# Side-chain swaps in a minibinder for a Streptomyces regulator

The target was a winged helix-turn-helix transcriptional regulator from Streptomyces.

Target sequence: MTRSRAGDPDVCGVTAAVAVIDGKWKTALLWLLEAGPRRPGELRRELPGLSEKVLTATLREMAGDGLVEREVFDVLPLKTVYSLTPFGRELSEALAPLADWGHRRLEVLAAARRSS

Starting binder sequence: PTTKEQIISEFEEAKRLLEEAKKNPGDKEKDEAFDQAFPGFIIRVMALLKNPAVSEEDKELARAKLRELMRLIA

Here is the predicted structure of the unmutated complex.
């Protein structure tokens, strides 16, 4: 799978925002992290079918996009917790009106088909 | 349709796509159909949970259906 060149100065903000949600699991992780900080094991228990390898890669991508932050507690053994950044919460809130628009579009298309 | 009927209908469509993908391992078209529908259903549920006009009963239903879909993926 070929990814767009993130970090390219010519990449517009809309393209970058769409790329953030282009994975199967990113929206699920956004949803779970809205409820508060989570450890990786907690995320995996909530998302059956998400391997540790895929979870780690996905969280790394989301952290690179500024959506989540990883906190490592200075205790032994080390504890890692993920949480949404303020920017990640902004994305989550921006998705709600987009979802509402998409739902309304389906209704508009259904009405048009009935009249044709 | 009521909000409850919409939630159930959208869940059932996502579930149908998942079942089709499971029945046809390696079928990229069916895999892709579910992979696109799954984030869409999550986003829909997130919007419902943030909508103050949606009853708590309907919000609980949306959460339950999303968790059910996630269990079926395993």
């Amino acid at each position: 799978m070929t990814r767009s060149r993130a970090g390219d100065p010519d990449v517009c903000g809309v393209t970058a925002a769409v790329a953030v949600i282009d994975g199967k699991w990113k929206t699920a992780l956004l949803w779970l992290l809205e409820a508060g900080p989570r450890r990786p094991g907690e995320l995996r228990r909530e998302l059956p079918g998400l391997s540790e390898k895929v979870l780690t890669a996905t969280l790394r991508e989301m952290a690179g996009d500024g959506l989540v932050e990883r906190e490592v507690f200075d205790v032994l053994p080390l504890k890692t917790v993920y949480s949404l950044t303020p920017f990640g919460r902004e994305l989550s809130e921006a998705l709600a009106p987009l979802a509402d628009w998409g739902h309304r579009r389906l209704e508009v298309l259904a009405a048009a088909r009935r009249s044709s | 349709p009521t909000t409850k009927e919409q939630i159930i209908s959208e869940f059932e469509e996502a579930k149908r796509l998942l079942e089709e993908a499971k029945k046809n391992p390696g079928d990229k078209e069916k895999d892709e159909a579910f992979d696109q529908a799954f984030p869409g259903f999550i986003i829909r549920v997130m919007a419902l949970l943030k909508n103050p006009a949606v009853s708590e009963e309907d919000k609980e239903l949306a959460r339950a259906k999303l968790r059910e879909l996630m269990r079926l993926i395993a």

Every structure and outcome here was computed rather than measured, so effects on binding are plausible guesses at best.

## Candidate 1: E10L and F38I

Binder E10, on helix 1, grazed target H103, while F38, on helix 2, lay against target K24 and W25. With both swapped, the candidate ranked lower than the starting design, which remained the reference. Its binding position was uncertain. Losing the aromatic ring may have hurt, but the swaps were not tested separately.

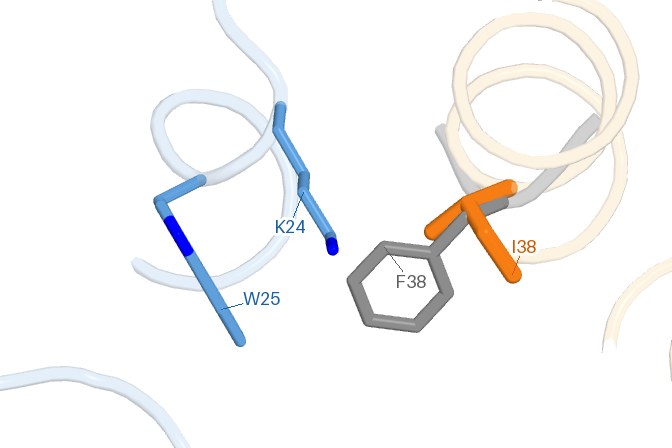
F38I overlaid on the earlier pose, with the old side chain gray, the new one orange, and target K24 and W25 blue. Only one of the repeated predictions is pictured each time, with dashes for its possible hydrogen bonds; the description keeps to bonds found in a majority of the models.

## Candidate 2: P39R and A64S

On helix 2, binder P39 brushed target G23, K24 and T27; A64, on helix 3, had no lasting contact. The pair was predicted to be harmful. The binder could not be placed reliably, perhaps because arginine brought positive charge near target K24.

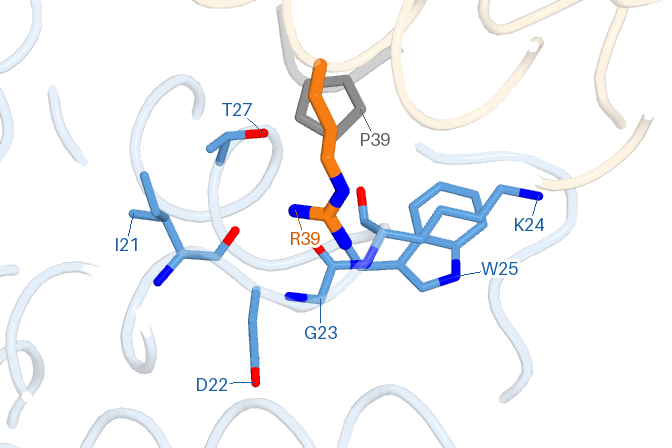
P39R overlaid on the earlier pose near target G23, K24 and T27.

## Candidate 3: I42T

Binder I42, on helix 2, rested against target T27, A28 and W31. The threonine variant ranked far higher and became the reference. T42 touched only T27, but binder L49 and R63 now reached W31. The smaller side chain may have let the helices settle around that tryptophan.

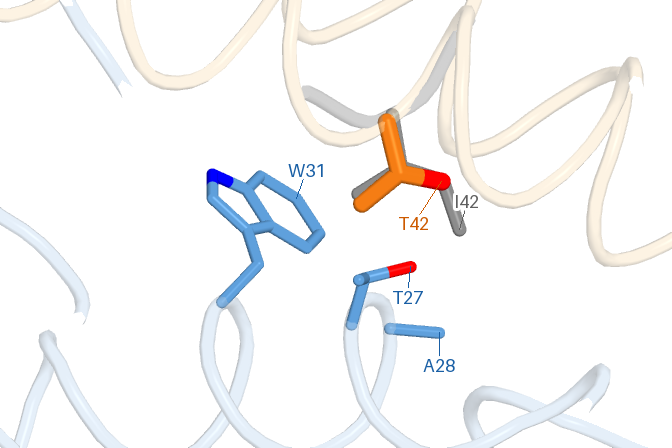
I42T beside target T27, A28 and W31.

## Candidate 4: K50H

Binder K50, on helix 2, formed a salt bridge with target E34, hydrogen-bonded to S92 and touched E93. Histidine was predicted to be very harmful. It made only a hydrogen bond to E34, and binder R63 left target W31. Shorter and mostly neutral, histidine probably suited this acidic patch poorly.

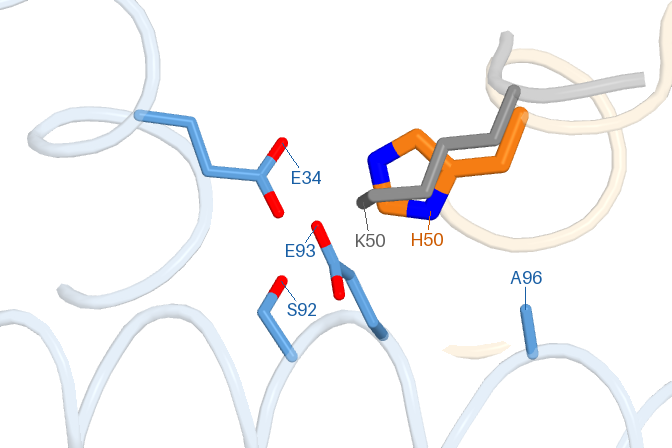
K50H near target E34, S92 and E93.

## Candidate 5: D35E

On helix 2, binder D35 lay against target K24 and formed a salt bridge with it. Lengthening it to glutamate ranked lower. E35 still touched K24 but lost the bridge, while binder M70 gained target L32. Charge alone was apparently insufficient without the geometry to pair it.

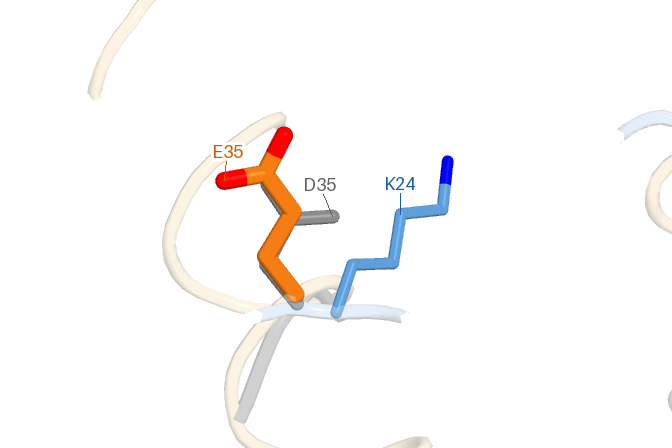
D35E next to target K24.

## Candidate 6: P39I

In the reference, binder P39 rested on target K24. Isoleucine was predicted to be helpful and was carried forward with I42T. It contacted target I21, G23, K24 and T27, suggesting that a branched hydrophobic group filled this surface better. Binder T42 gained target W31 as L49 and R63 left it, and binder F38 lost target W25.

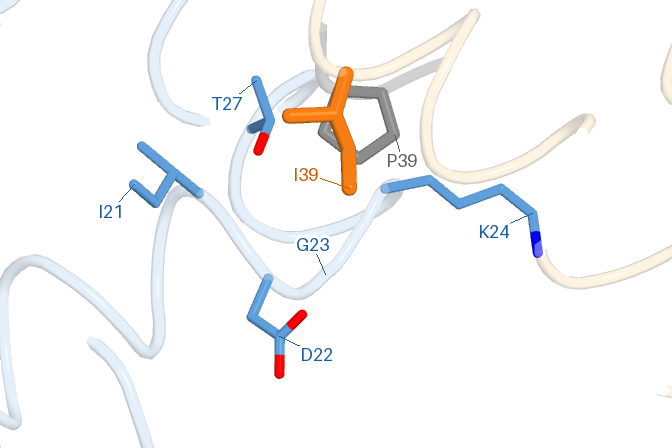
P39I among target I21, G23, K24 and T27.

## Candidate 7: D35L

This swap replaced the binder aspartate paired with target K24. The candidate ranked far below the reference, and no dependable binding position emerged. Leucine resembles aspartate in shape but is uncharged, which pointed to the value of the salt bridge.

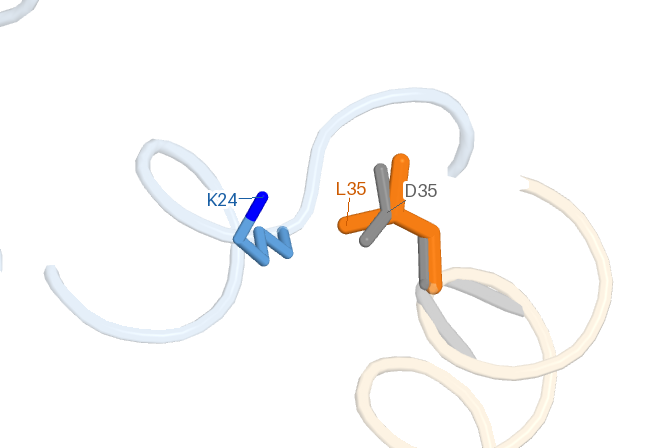
D35L overlaid on the earlier pose beside target K24.

## Candidate 8: D35H

Histidine next replaced binder D35, the partner of target K24. The predicted harm was large. H35 touched K24 without a salt bridge, binder F38 shifted from target K24 to W25, and binder I39 lost target G23 and T27. The charge pair may have helped position these neighbors.

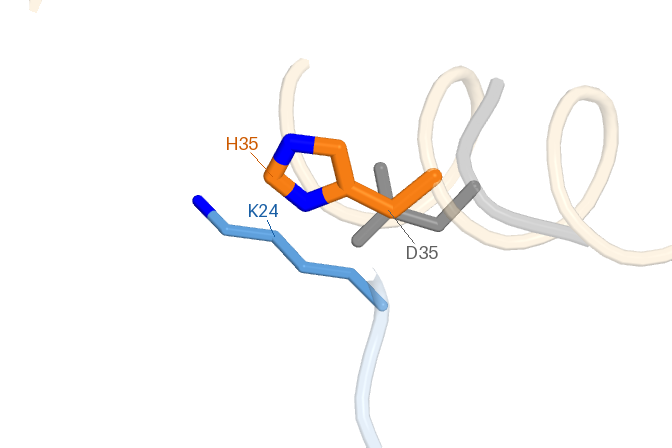
D35H beside target K24.

## Candidate 9: I39M

Binder I39 covered target I21, G23, K24 and T27. With methionine there, the design ranked much lower. M39 retained only G23 and K24, and binder Q6 stopped resting against target H103. A flexible, unbranched chain probably filled the site less snugly despite being hydrophobic.

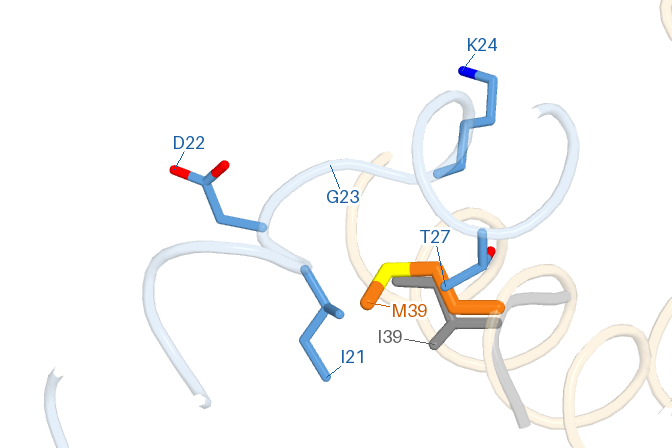
I39M near target I21, G23, K24 and T27.

## Candidate 10: R67V

From helix 3, binder R67 lay along target W31 and formed a salt bridge with E46. Valine was predicted to be strongly harmful. It merely skimmed target P48, while binder K50 lost target E93 and gained a hydrogen bond to the S92 backbone. Valine presumably lacked both the reach and the charge needed here.

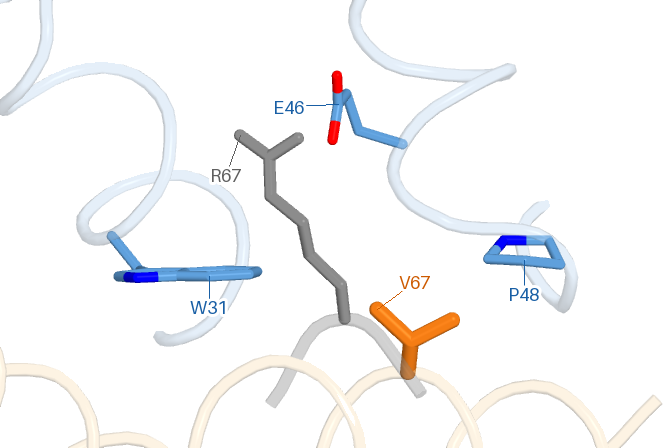
R67V with target W31, E46 and P48.

## Candidate 11: E19Q and M70I

Binder E19, on helix 1, made no persistent contact, whereas M70, on helix 3, met target A28, W31 and L47. This candidate ranked higher, and both swaps entered the reference. Q19 stayed off the interface, I70 kept W31 and L47, and binder M46 lost target S92. These contacts did not explain the gain, and neither swap could be credited alone.

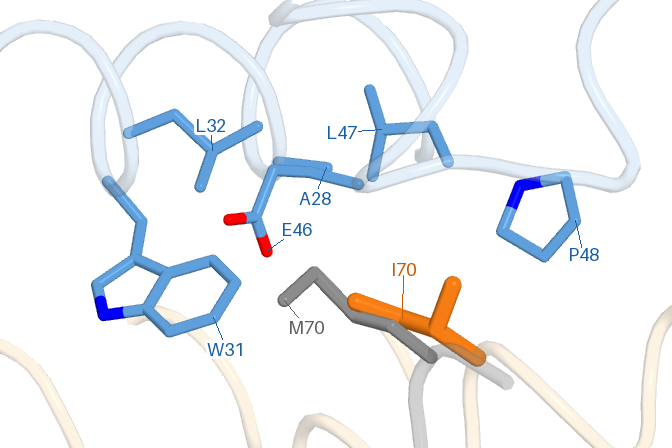
M70I near target A28, W31 and L47.

## Candidate 12: F38Y and A74E

Binder F38 now sat against target K24 and A28, and the binder's terminal A74 against target P48. Together the swaps were predicted to be very harmful. No reliable arrangement of the complex emerged. A buried hydroxyl or a charge beside the proline could have been responsible.

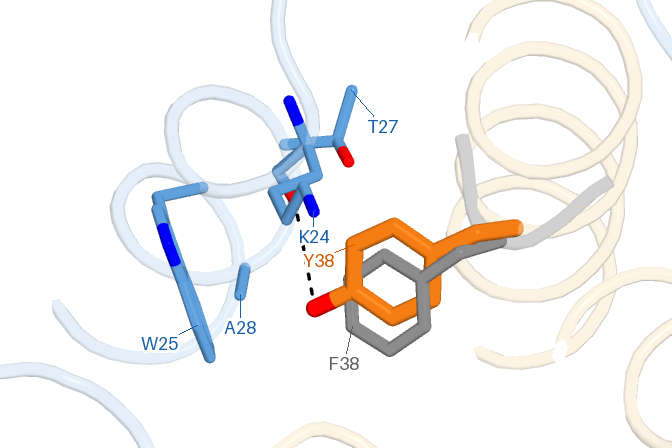
F38Y near target K24, W25, T27 and A28.

## Candidate 13: I39Q and R44Y

Binder I39 touched target G23, K24 and T27, and R44, also on helix 2, leaned on target H103. The double swap ranked lower. Q39 kept only G23, hydrogen-bonding to its backbone; Y44 retained H103, and binder F38 regained target W25. The new bond may not have repaid the lost hydrophobic contact, though R44Y could also have contributed.

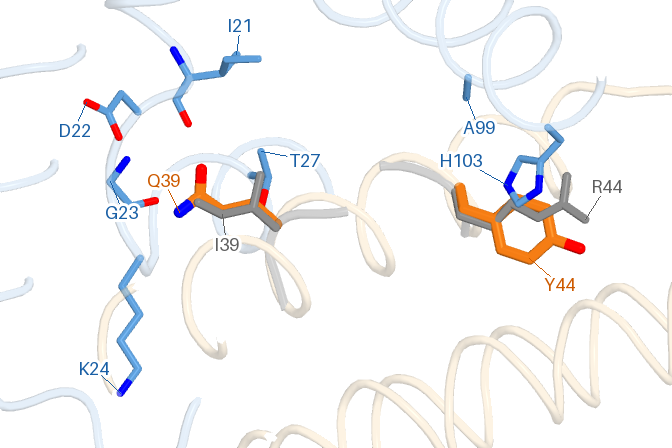
I39Q and R44Y with target G23, K24, T27 and H103.

## Candidate 14: D35Y

Tyrosine took the place of binder D35, still salt-bridged to target K24. The result ranked far lower. Y35 touched target G23 and K24 and hydrogen-bonded to the backbone of D22 and K24. Binder E10 also gained a hydrogen bond to target H103, and F38 reached target W25. These additions apparently could not replace the charge pair.

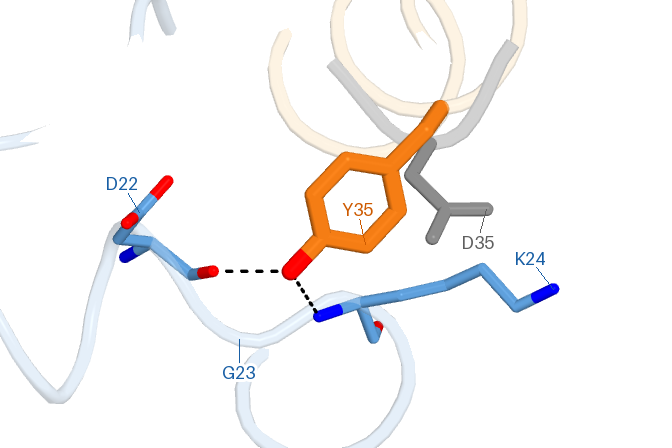
D35Y beside target D22, G23 and K24.

## Candidate 15: F38E

Here glutamate replaced the binder ring that lay on target K24 and A28. This swap was predicted to be highly harmful, leaving the binding position unresolved. Despite the nearby lysine, the site probably called for nonpolar surface rather than another acid.

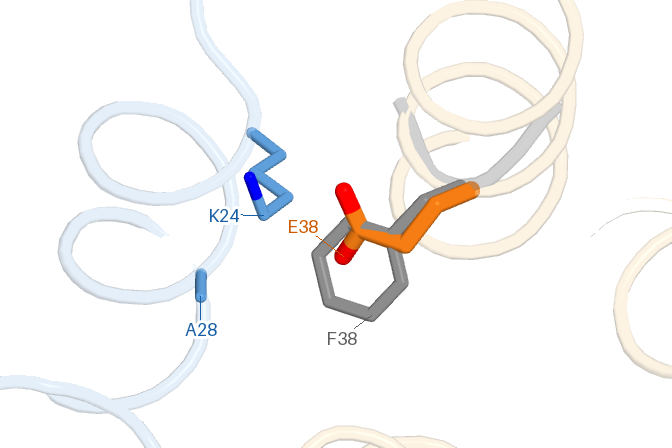
F38E overlaid on the earlier pose near target K24 and A28.

## Candidate 16: P1Y and K50G

The binder's N-terminal P1 had no stable contact, while K50 engaged target E34, S92 and E93. The candidate ranked much lower. Y1 only brushed target H103 and E107, and G50 held no partner, although binder R44 gained a salt bridge with target D100. Given the K50H result, losing lysine was the likelier cause.

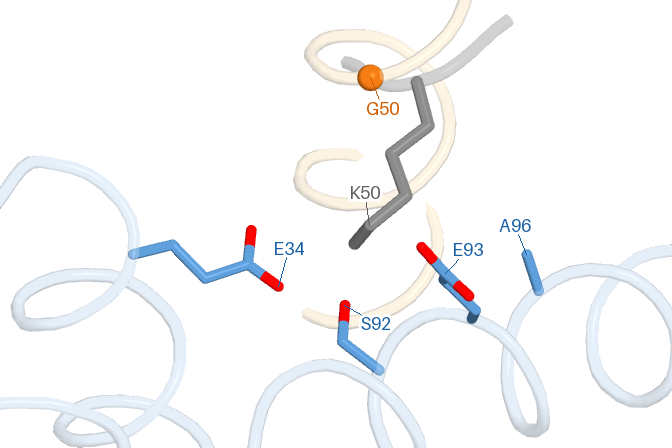
K50G near target E34, S92 and E93.

## Candidate 17: F38D

Binder F38, against target K24 and A28, became aspartate. It ranked far below the reference, with no trustworthy placement on the target. As with glutamate, removing the ring and putting a water-loving charge in its place was probably costly.

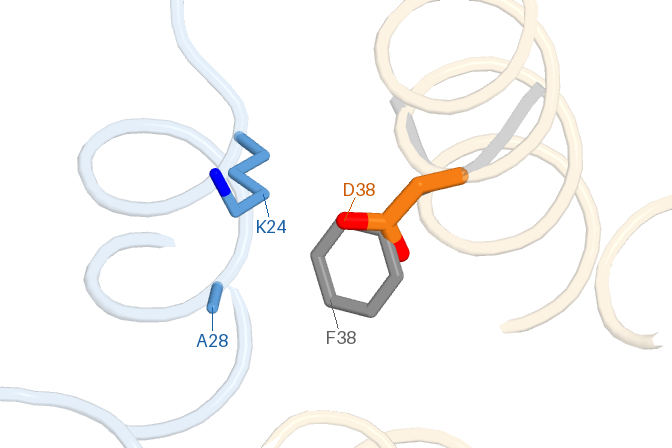
F38D overlaid on the earlier pose near target K24 and A28.

## What the predictions favor

The best design was candidate 11, carrying E19Q, P39I, I42T and M70I. It ranked far higher than the start, and its interface was predicted with confidence.

Final binder sequence: PTTKEQIISEFEEAKRLLQEAKKNPGDKEKDEAFDQAFIGFTIRVMALLKNPAVSEEDKELARAKLRELIRLIA

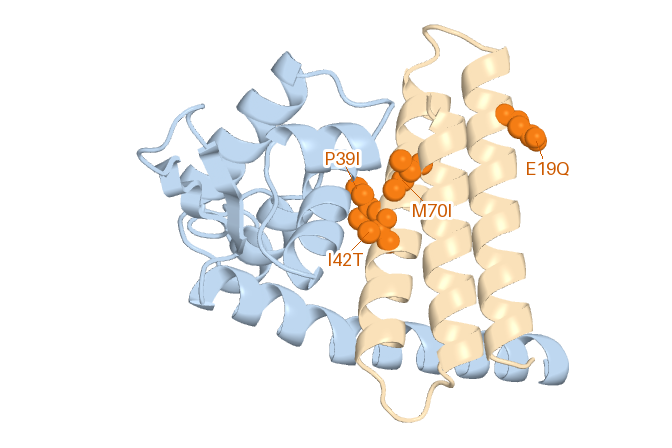
The final complex, with the target pale blue, the binder pale orange and side chains that differ from the start as orange spheres.

Binder helices 2 and 3 carried most of the interface. The predictions favored charged side chains of suitable length: aspartate at 35 for target K24, lysine at 50 for target E34, and arginine at 67 for target E46 and the W31 ring.

Between these anchors, they favored phenylalanine at 38 against target K24 and A28, branched isoleucine at 39 against target G23, K24 and T27, and small threonine at 42 beside target T27 and W31. Hydrophobic binder residues M46, L66 and I70 also surrounded W31, although M70I was tested only alongside E19Q.

The predictions argued against acids at 38, methionine at 39 and the bulk of isoleucine at 42. They also disfavored giving up any of the anchoring salt bridges, even in exchange for new hydrogen bonds or extra contacts.